# Mutations in a minibinder directed at a SpoOB alpha-helical domain-containing protein

The target was a SpoOB alpha-helical domain-containing protein from Bacillota.

Target sequence: MMEAAQMVNLLRRVRHDYANHLQVISGYLELGWEEQLRSYIQDIITQINQERIIFESVAPQDALYFYEQLLTIKDMGIILVYDDLDVKSTQYLKDHNEPVNSIAALRADIARGEDDTVVYISIHEDETGIEMYFSCDSWGGQSRQTRIDKR

Starting binder sequence: GEELLEILKEVLEKAFSNDNITAEQVAEALVPLEALEEYIISLALEDSEEAEELYVEFFKDFDDALDEYEERNQ

Modelled complex:
């Protein structure tokens, strides 16, 4: 349940992030760094397309929660990509501030270089809880799991 | 391009004409907003001047709508 003030702040964050992208692009253009420019633009377009899956997969209230979580994780320097969102609602995730808390705990194991690291997540709910599967390229094909138990 | 701007303006006007913005309205606005960003950023390689013009036009309208909403609702 997101308050109106939180939703306005979300929209301002989205507006701010768009403006920042265009400033970086303008900088690369002025410097004549064509290869970095093309790579940066492709990365942004890929991220936008990956973010659209949130709004196609769940109801609006849940979509905003997953989007807000994605933005918070981006502040950590991590690009979160949702592969599968199979939940009845976001309430248990909200109660545990997930997946933000799991990403924060896994941060030491995620390779950090000059560029943002991409982490993929699949979330599945069953009768007893919610399972989260995390993967990234630096883990050599292994995944990490975190579970939220229902009471 | 310009079609996305018109769609976004209409969605923002509906969302902010009421005192109570809803999750449904915000989610509906985010889709064309992301589509517009994708278009402007893709255009920057081919015509950076046009991309900047669309950016300025969009953000002025967007910021104005949010400012008006916040002023009404403090």
């Amino acid at each position: 349940m997101m308050e109106a003030a939180q939703m306005v702040n979300l929209l301002r964050r989205v507006r701010h992030d768009y403006a920042n992208h265009l400033q970086v692009i303008s900088g690369y253009l002025e410097l004549g760094w064509e290869e970095q420019l093309r790579s940066y633009i492709q990365d942004i377009i890929t991220q936008i397309n990956q973010e659209r899956i949130i709004f196609e997969s769940v109801a609006p209230q849940d979509a905003l929660y997953f989007y807000e979580q994605l933005l918070t994780i981006k502040d950590m320097g991590i690009i979160l990509v949702y592969d599968d969102l199979d939940v009845k609602s976001t309430q248990y995730l909200k109660d545990h501030n997930e997946p933000v808390n799991s990403i924060a705990a896994l941060r030491a194991d995620i390779a950090r270089g000059e560029d943002d690291t991409v982490v993929y997540i699949s979330i599945h709910e069953d009768e007893t809880g919610i399972e989260m599967y995390f993967s990234c390229d630096s883990w050599g094909g292994q995944s990490r799991q975190t579970r939220i138990d229902k009471r | 391009g310009e079609e996305l701007l018109e769609i976004l303006k209409e969605v923002l006007e509906k969302a902010f004409s009421n005192d109570n913005i809803t999750a449904e309205q915000v989610a509906e606005a985010l889709v064309p907003l992301e589509a517009l960003e994708e278009y402007i950023i893709s255009l920057a390689l081919e015509d950076s001047e046009e991309a900047e013009e669309l950016y300025v036009e969009f953000f002025k309208d967007f910021d104005d709508a949010l400012d008006e909403y916040e002023e009404r609702n403090q």

All structures and changes in binding described here were predicted by computation, and none was measured.

## Variant 1: Phe16 to Leu

It would seem that mutating binder Phe16 to Leu left predicted affinity far lower than in the starting design, which remained the running best. Phe16, in the binder's first helix, had rested against target Leu11, and with leucine the complex could not be modelled reliably. Both side chains are hydrophobic, so the position may have needed the reach and broad face of the ring.

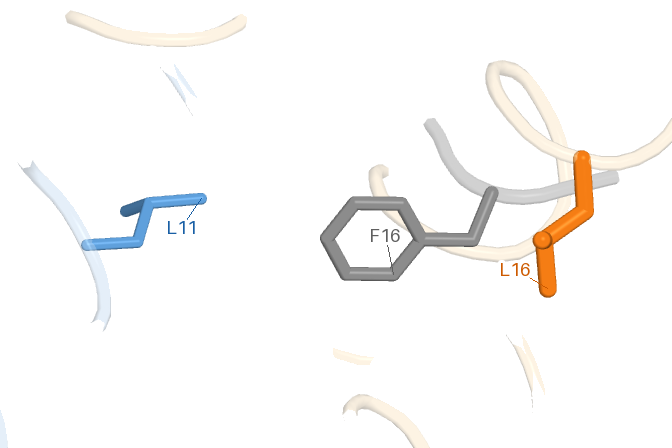
Binder Phe16 to Leu beside target Leu11, with the variant overlaid on the earlier design's pose, the old side chain in gray, the new one in orange and the target in blue. In every panel, a dashed line is a polar contact in that particular model; the discussion ignores those that don't recur across predictions.

## Variant 2: Glu24 to Met and Asp63 to Trp

The variant combining Glu24 to Met with Asp63 to Trp was predicted to bind far less avidly than the running best and was discarded. Glu24, in the second helix, had touched target Pro60, while Asp63, in the third, had lain against target Arg15 and formed a salt bridge with it. No dependable binding mode emerged for the variant. Exchanging that carboxylate for a bulky, neutral indole was a plausible cause, although the mutations could not be judged separately.

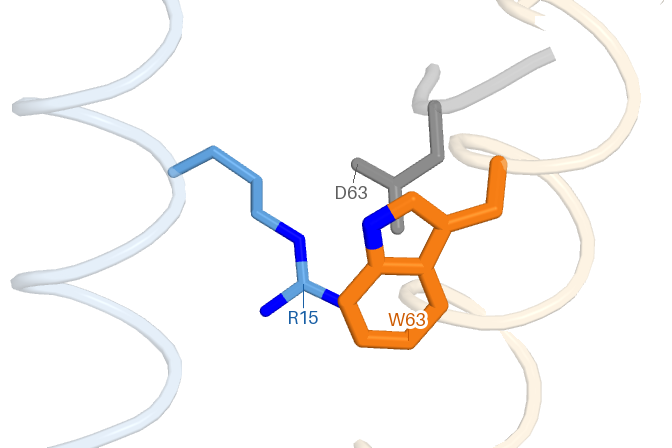
Binder Asp63 to Trp near target Arg15, with the variant overlaid on the earlier design's pose.

## Variant 3: Glu52 to Leu

Of the running best and the Glu52 to Leu variant, the better predicted binder was the running best, which was kept. Neither side chain at this third-helix position made a persistent contact with the target, so the contacts did not explain the loss.

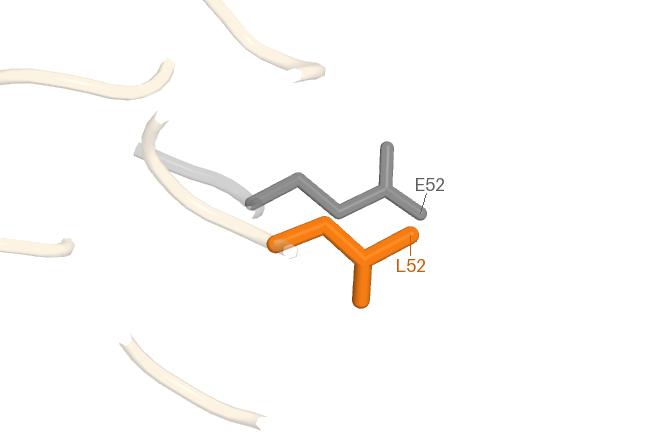
Binder Glu52 to Leu, with no target residue near enough to be drawn.

## Variant 4: Ala23 to Pro

For Ala23 to Pro, binding was expected to hold about steady, and the running best was unchanged. Alanine had touched target Gln61, and proline kept that contact while also reaching target Met7. Proline is often tolerated near the beginning of a helix, where this residue sat, but the added contact brought no evident benefit.

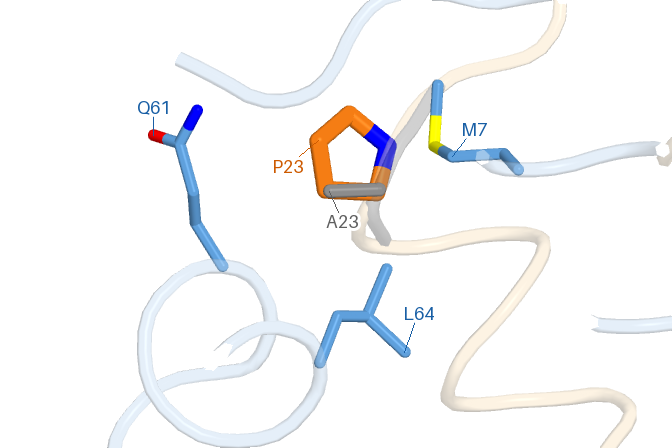
Binder Ala23 to Pro with target Met7, Gln61 and Leu64.

## Variant 5: Leu66 to Phe

Leu66 to Phe appeared to leave computed affinity much lower and was not retained. In the third helix, Leu66 had fitted against target Leu11 and Arg12, whose long side chain offers some nonpolar surface. With phenylalanine, the binder's placement became uncertain. The larger, rigid ring may have suited this space less well than a branched aliphatic group.

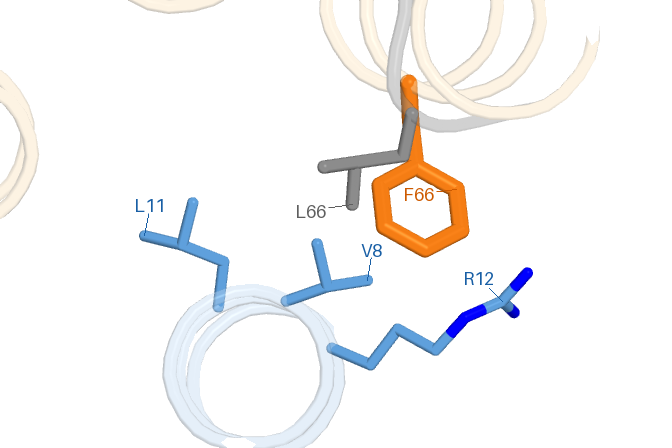
Binder Leu66 to Phe with target Val8, Leu11 and Arg12.

## Variant 6: Asp67 to Tyr and Glu70 to Met

The variant carrying Asp67 to Tyr and Glu70 to Met was likely, by prediction, to bind much less avidly than the running best and was set aside. Both acidic residues of the third helix had formed salt bridges with target Arg12, and Glu70 had also touched target Val8. The variant gave no trustworthy complex. Neutral replacements could not balance the arginine's charge, which probably mattered, though the share of each mutation was unknown.

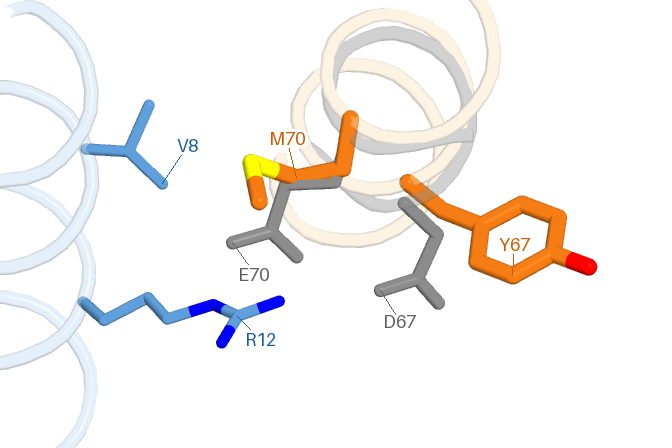
Binder Glu70 to Met and Asp67 to Tyr with target Val8 and Arg12.

## Variant 7: Ser48 to Thr

Between the running best and the Ser48 to Thr variant, the prediction favored the running best by a wide margin, so serine stayed. Ser48, early in the third helix, had only grazed target Leu29, yet threonine left the binding mode unresolved. So faint a contact did not explain so large an effect. Threonine's branching close to the backbone might have disturbed the local fold.

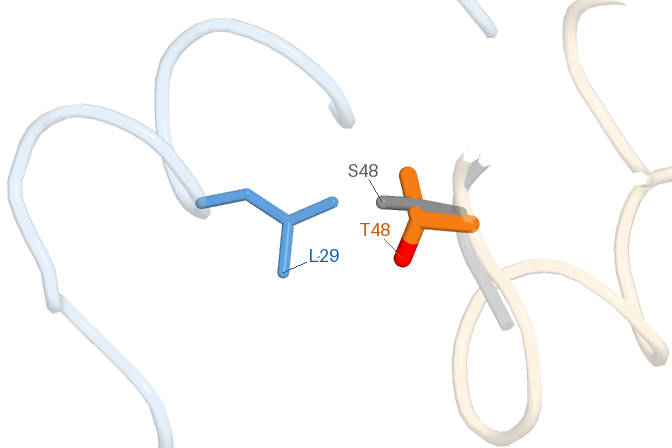
Binder Ser48 to Thr with target Leu29.

## Variant 8: Ala27 to Gly

For Ala27 to Gly, the model expected binding to rise, and this variant became the running best. Ala27, in the second helix, had been seated against target Phe55 and Pro60, whereas glycine merely brushed those residues and Leu64. Elsewhere, binder Ile21 gained contact with target Met7 and binder Glu28 with target Pro60. Binder Leu30 lost target Val14, and binder Glu38 lost target Ile45.

Glycine usually costs helix stability and offers little surface for burial. Here, removing the methyl group may have let the helix settle differently against the target, so that any benefit came through neighboring residues.

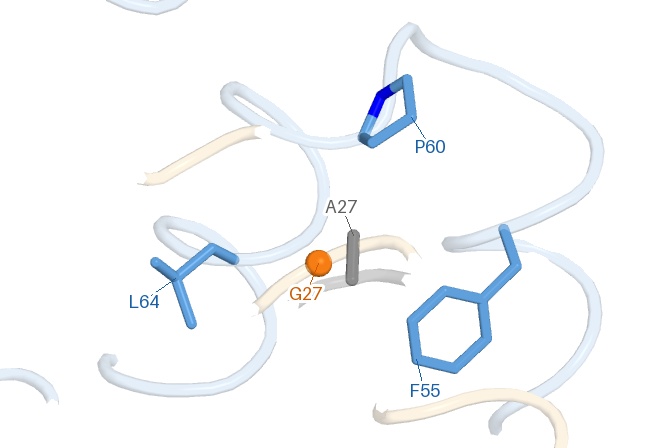
Binder Ala27 to Gly with target Phe55, Pro60 and Leu64.

## Variant 9: Phe16 to Leu and Leu45 to Phe

It would seem that Phe16 to Leu together with Leu45 to Phe left predicted affinity far below that of the running best, and neither was kept. Phe16 had contacted target Leu11, and Leu45, late in the second helix, had lain against target Leu37, Arg38 and Ile41. The variant could not be positioned with confidence. Since Phe16 to Leu had been similarly damaging alone, the result said little about phenylalanine at position 45.

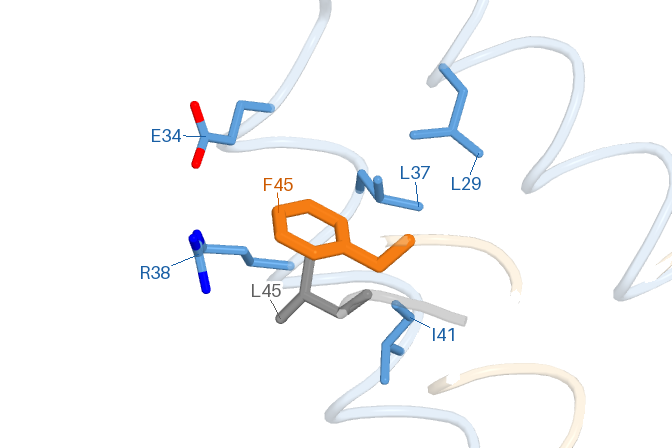
Binder Leu45 to Phe with target Leu29, Glu34, Leu37, Arg38 and Ile41.

## Variant 10: Tyr55 to Ala

The Tyr55 to Ala variant was expected to bind far less avidly than the running best and was dropped. From the third helix, Tyr55 had covered target Ala19 and Leu22, and without it no reliable complex was obtained. A methyl group could hardly replace the ring, so the mutation probably left this hydrophobic patch poorly covered.

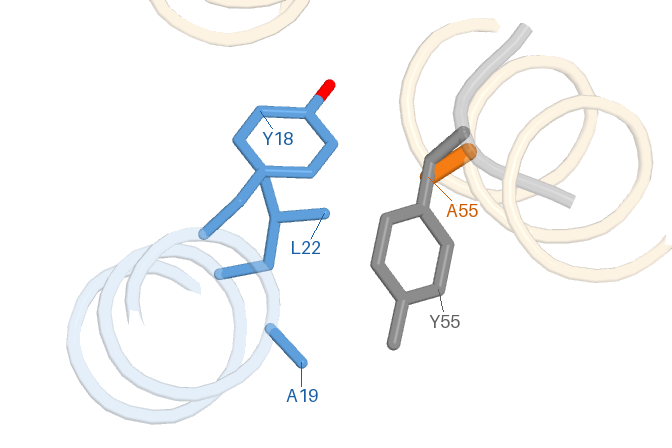
Binder Tyr55 to Ala with target Tyr18, Ala19 and Leu22.

## Variant 11: Glu24 to Val and Phe59 to Tyr

Of the running best and the variant with Glu24 to Val and Phe59 to Tyr, the former was by far the better predicted binder and was retained. Glu24 had touched target Pro60, and Phe59, in the third helix, had nestled among target Arg15, Tyr18 and Ala19. The variant's binding mode was indeterminate. Tyrosine may have pushed a hydroxyl into a confined site, or valine may have weakened the second helix, but the pairing could not distinguish these possibilities.

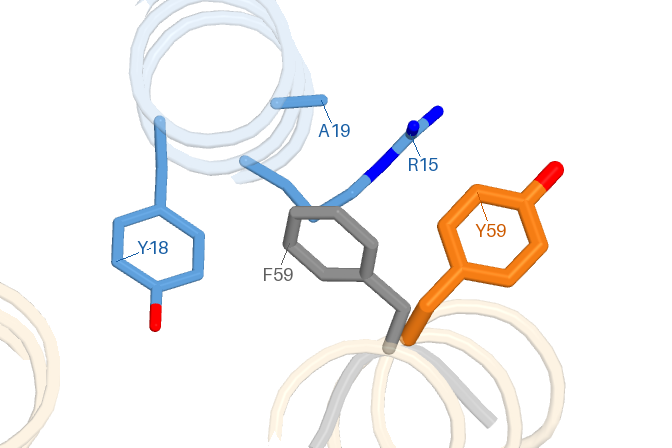
Binder Phe59 to Tyr with target Arg15, Tyr18 and Ala19.

## Variant 12: Ile41 to Leu and Phe59 to Leu

For Ile41 to Leu with Phe59 to Leu, the model expected binding to rise sharply, and both mutations joined Gly27 in the new running best. In the second helix, binder Ile41 had contacted target Leu22, Ile25, Ile41 and Ile44. Leucine kept the last two, gave up Leu22 and Ile25, and added target Ile45. Binder Leu59 preserved the phenylalanine's contacts with target Arg15, Tyr18 and Ala19 and also reached Leu22.

Other residues shifted as well. Binder Ala23 met target Met7, binder Leu30 regained target Val14, and binder Glu37 formed a hydrogen bond with target His21. Contacts lapsed between binder Glu37 and target Ile48, binder Ile40 and target Leu22, and binder Leu45 and target Leu37. The two leucines may have allowed a better fit between the helices while keeping the surface hydrophobic, but neither could be credited alone.

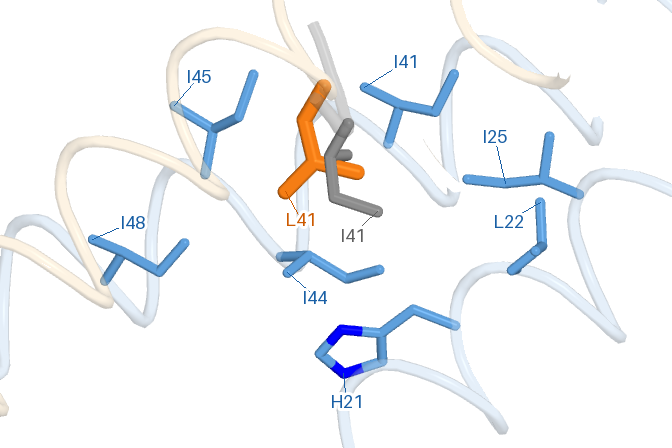
Binder Ile41 to Leu with target His21, Leu22, Ile25, Ile41, Ile44, Ile45 and Ile48.

## Variant 13: Glu34 to Gln

Glu34 to Gln seemed to leave predicted affinity about where it was, so the running best stood. Binder Glu34, in the second helix, had sat close to the similarly charged target Glu51. Glutamine formed a hydrogen bond with that residue and touched target Ile48. The exchange looked chemically favorable, but water may already have screened much of the repulsion.

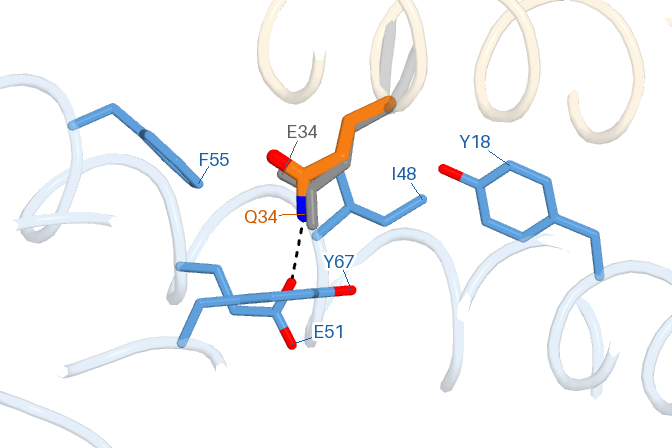
Binder Glu34 to Gln with target Tyr18, Ile48, Glu51, Phe55 and Tyr67.

## Variant 14: Ala23 to Pro and Leu66 to Phe

The variant with Ala23 to Pro and Leu66 to Phe was predicted to bind less avidly than the running best and was not adopted. Proline touched target Met7 and Gln61, just as alanine had. Phe66 kept the leucine's contacts with target Leu11 and Arg12 and added Arg15. However, binder Asp63 and Asp67 lost their salt bridges to target Arg12, and Asp63 no longer lay against Arg15. The earlier single mutations pointed to Phe66 as the likelier cause, perhaps through crowding around the arginines.

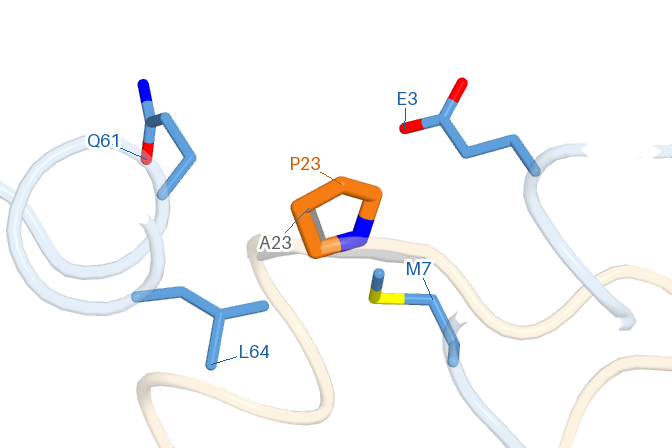
Binder Ala23 to Pro with target Glu3, Met7, Gln61 and Leu64.

## Variant 15: Ala44 to Ile

Of the running best and the Ala44 to Ile variant, neither was clearly the better predicted binder, and alanine stayed. Ala44, in the second helix, had scarcely reached target Ile41, while isoleucine made full contact with both it and target Ile25. Binder Asp47 gained a salt bridge to target Arg38 but approached the negatively charged target Glu34, and binder Tyr55 formed a hydrogen bond to the backbone of target Tyr18. Meanwhile, binder Leu30 lost target Val14, and binder Ser48 and Glu52 lost target Leu29. These gains and losses may have roughly cancelled.

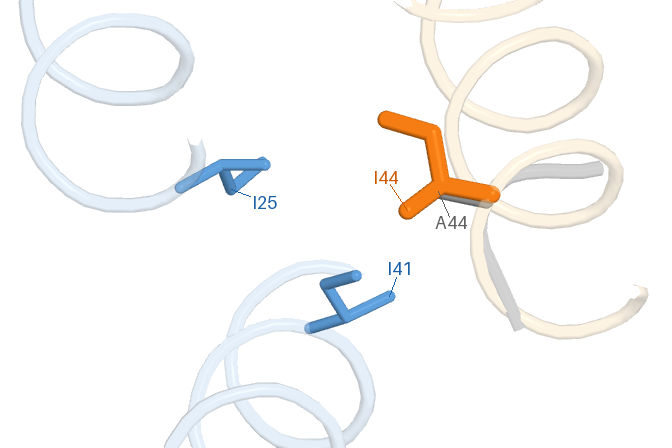
Binder Ala44 to Ile with target Ile25 and Ile41.

## Variant 16: Ile21 to Val and Leu66 to Phe

For Ile21 to Val with Leu66 to Phe, binding was expected to fall steeply, and the pair was discarded. In the loop after the first helix, valine kept the isoleucine's contacts with target Ala4 and Met7 and added a hydrogen bond between its backbone and that of target Met2. Phe66 again touched target Arg15 as well as Leu11 and Arg12.

Binder Phe16 gained target Val8, and binder Thr22 gained target Met1. In the second helix, however, binder Ala23, Val26 and Glu28 parted from target Met7, Leu11 and Pro60, respectively. That helix may have been less well seated, although the contribution of valine could not be isolated.

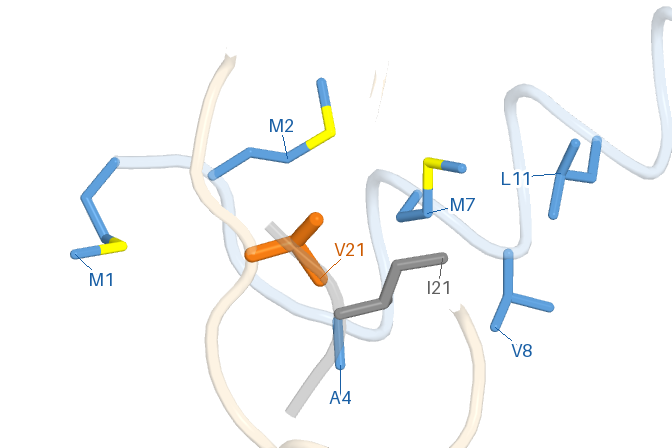
Binder Ile21 to Val with target Met1, Met2, Ala4, Met7, Val8 and Leu11.

## Variant 17: Glu2 to Gln

It would seem that Glu2 to Gln left computed affinity essentially unchanged, and it was not carried forward. Neither residue, at the start of the binder's first helix, made lasting contact with the target, so this charge probably mattered little to the interface.

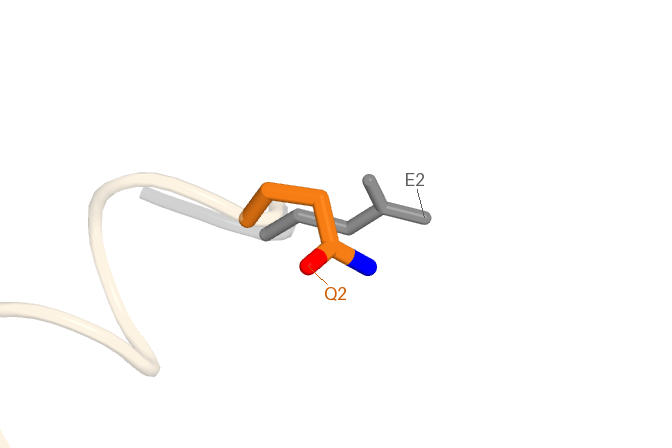
Binder Glu2 to Gln, with no target residue near enough to be drawn.

## Variant 18: Leu66 to Phe

The Leu66 to Phe variant was predicted to bind far less avidly than the running best, which kept its leucine. The ring touched target Val8 and Arg15 in addition to Leu11 and Arg12. Yet binder Asp63 lost its salt bridge to target Arg12, binder Ile21 lost target Ala4, and binder Leu59 lost target Leu22. Every variant containing Phe66 had fared worse, though the contacts forfeited differed. This suggested that the ring gained its own contacts at the expense of the wider fit.

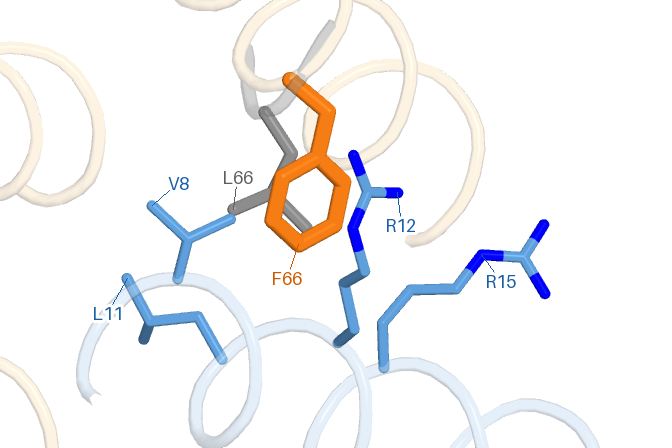
Binder Leu66 to Phe with target Val8, Leu11, Arg12 and Arg15.

## The final design

The best design overall was variant 12, which carried Ala27 to Gly, Ile41 to Leu and Phe59 to Leu. Its interface was modelled with confidence, and it was predicted to bind far better than the starting design.

Final binder sequence: GEELLEILKEVLEKAFSNDNITAEQVGEALVPLEALEEYILSLALEDSEEAEELYVEFLKDFDDALDEYEERNQ

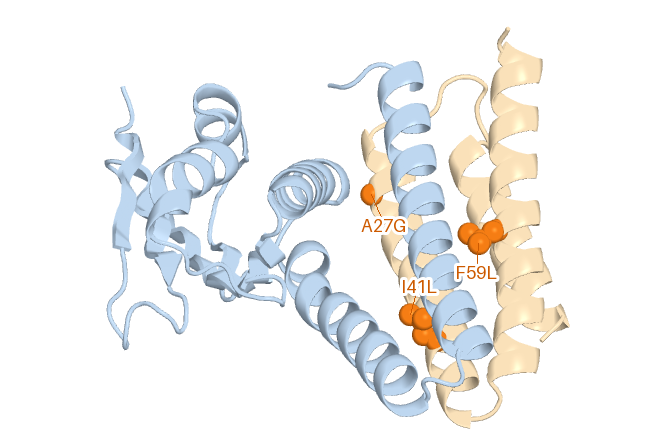
The final complex, with the target in pale blue, the binder in pale orange and the side chains that differ from the start as orange spheres.

## What the predictions favored against this target

The predictions favored a hydrophobic interface built from closely matched side chains. Around target Leu11, the binder used the ring of Phe16 and the aliphatic Leu66, supported by Val26 and Phe62. Around target Tyr18 and Leu22, it used the large Tyr55 with Leu59, while binder Leu41 met target Ile41, Ile44 and Ile45. These last two leucines were favored as a pair. Binder Leu30 and Val31 covered target Phe55, and nearby, glycine was preferred to alanine at binder position 27.

Acidic side chains complemented the target's arginines: binder Asp63, Asp67 and Glu70 paired with Arg12, Asp63 also with Arg15, and Glu38 with Arg52. Variants that removed the Asp63, or Asp67 and Glu70, charges fared poorly, although each carried two mutations. Binder Glu52 was also preferred to leucine, and in the final model it touched target Leu22 and Leu29 and formed a hydrogen bond with Ser26.

The predictions argued against shrinking binder Phe16 or Tyr55, enlarging Leu66 to phenylalanine, or replacing Ser48 with threonine. The substitutions tried alone at binder positions 2, 23, 34 and 44 were tolerated without clear benefit. An added contact was therefore no assurance of stronger predicted binding, which seemed to depend on the fit of the interface as a whole.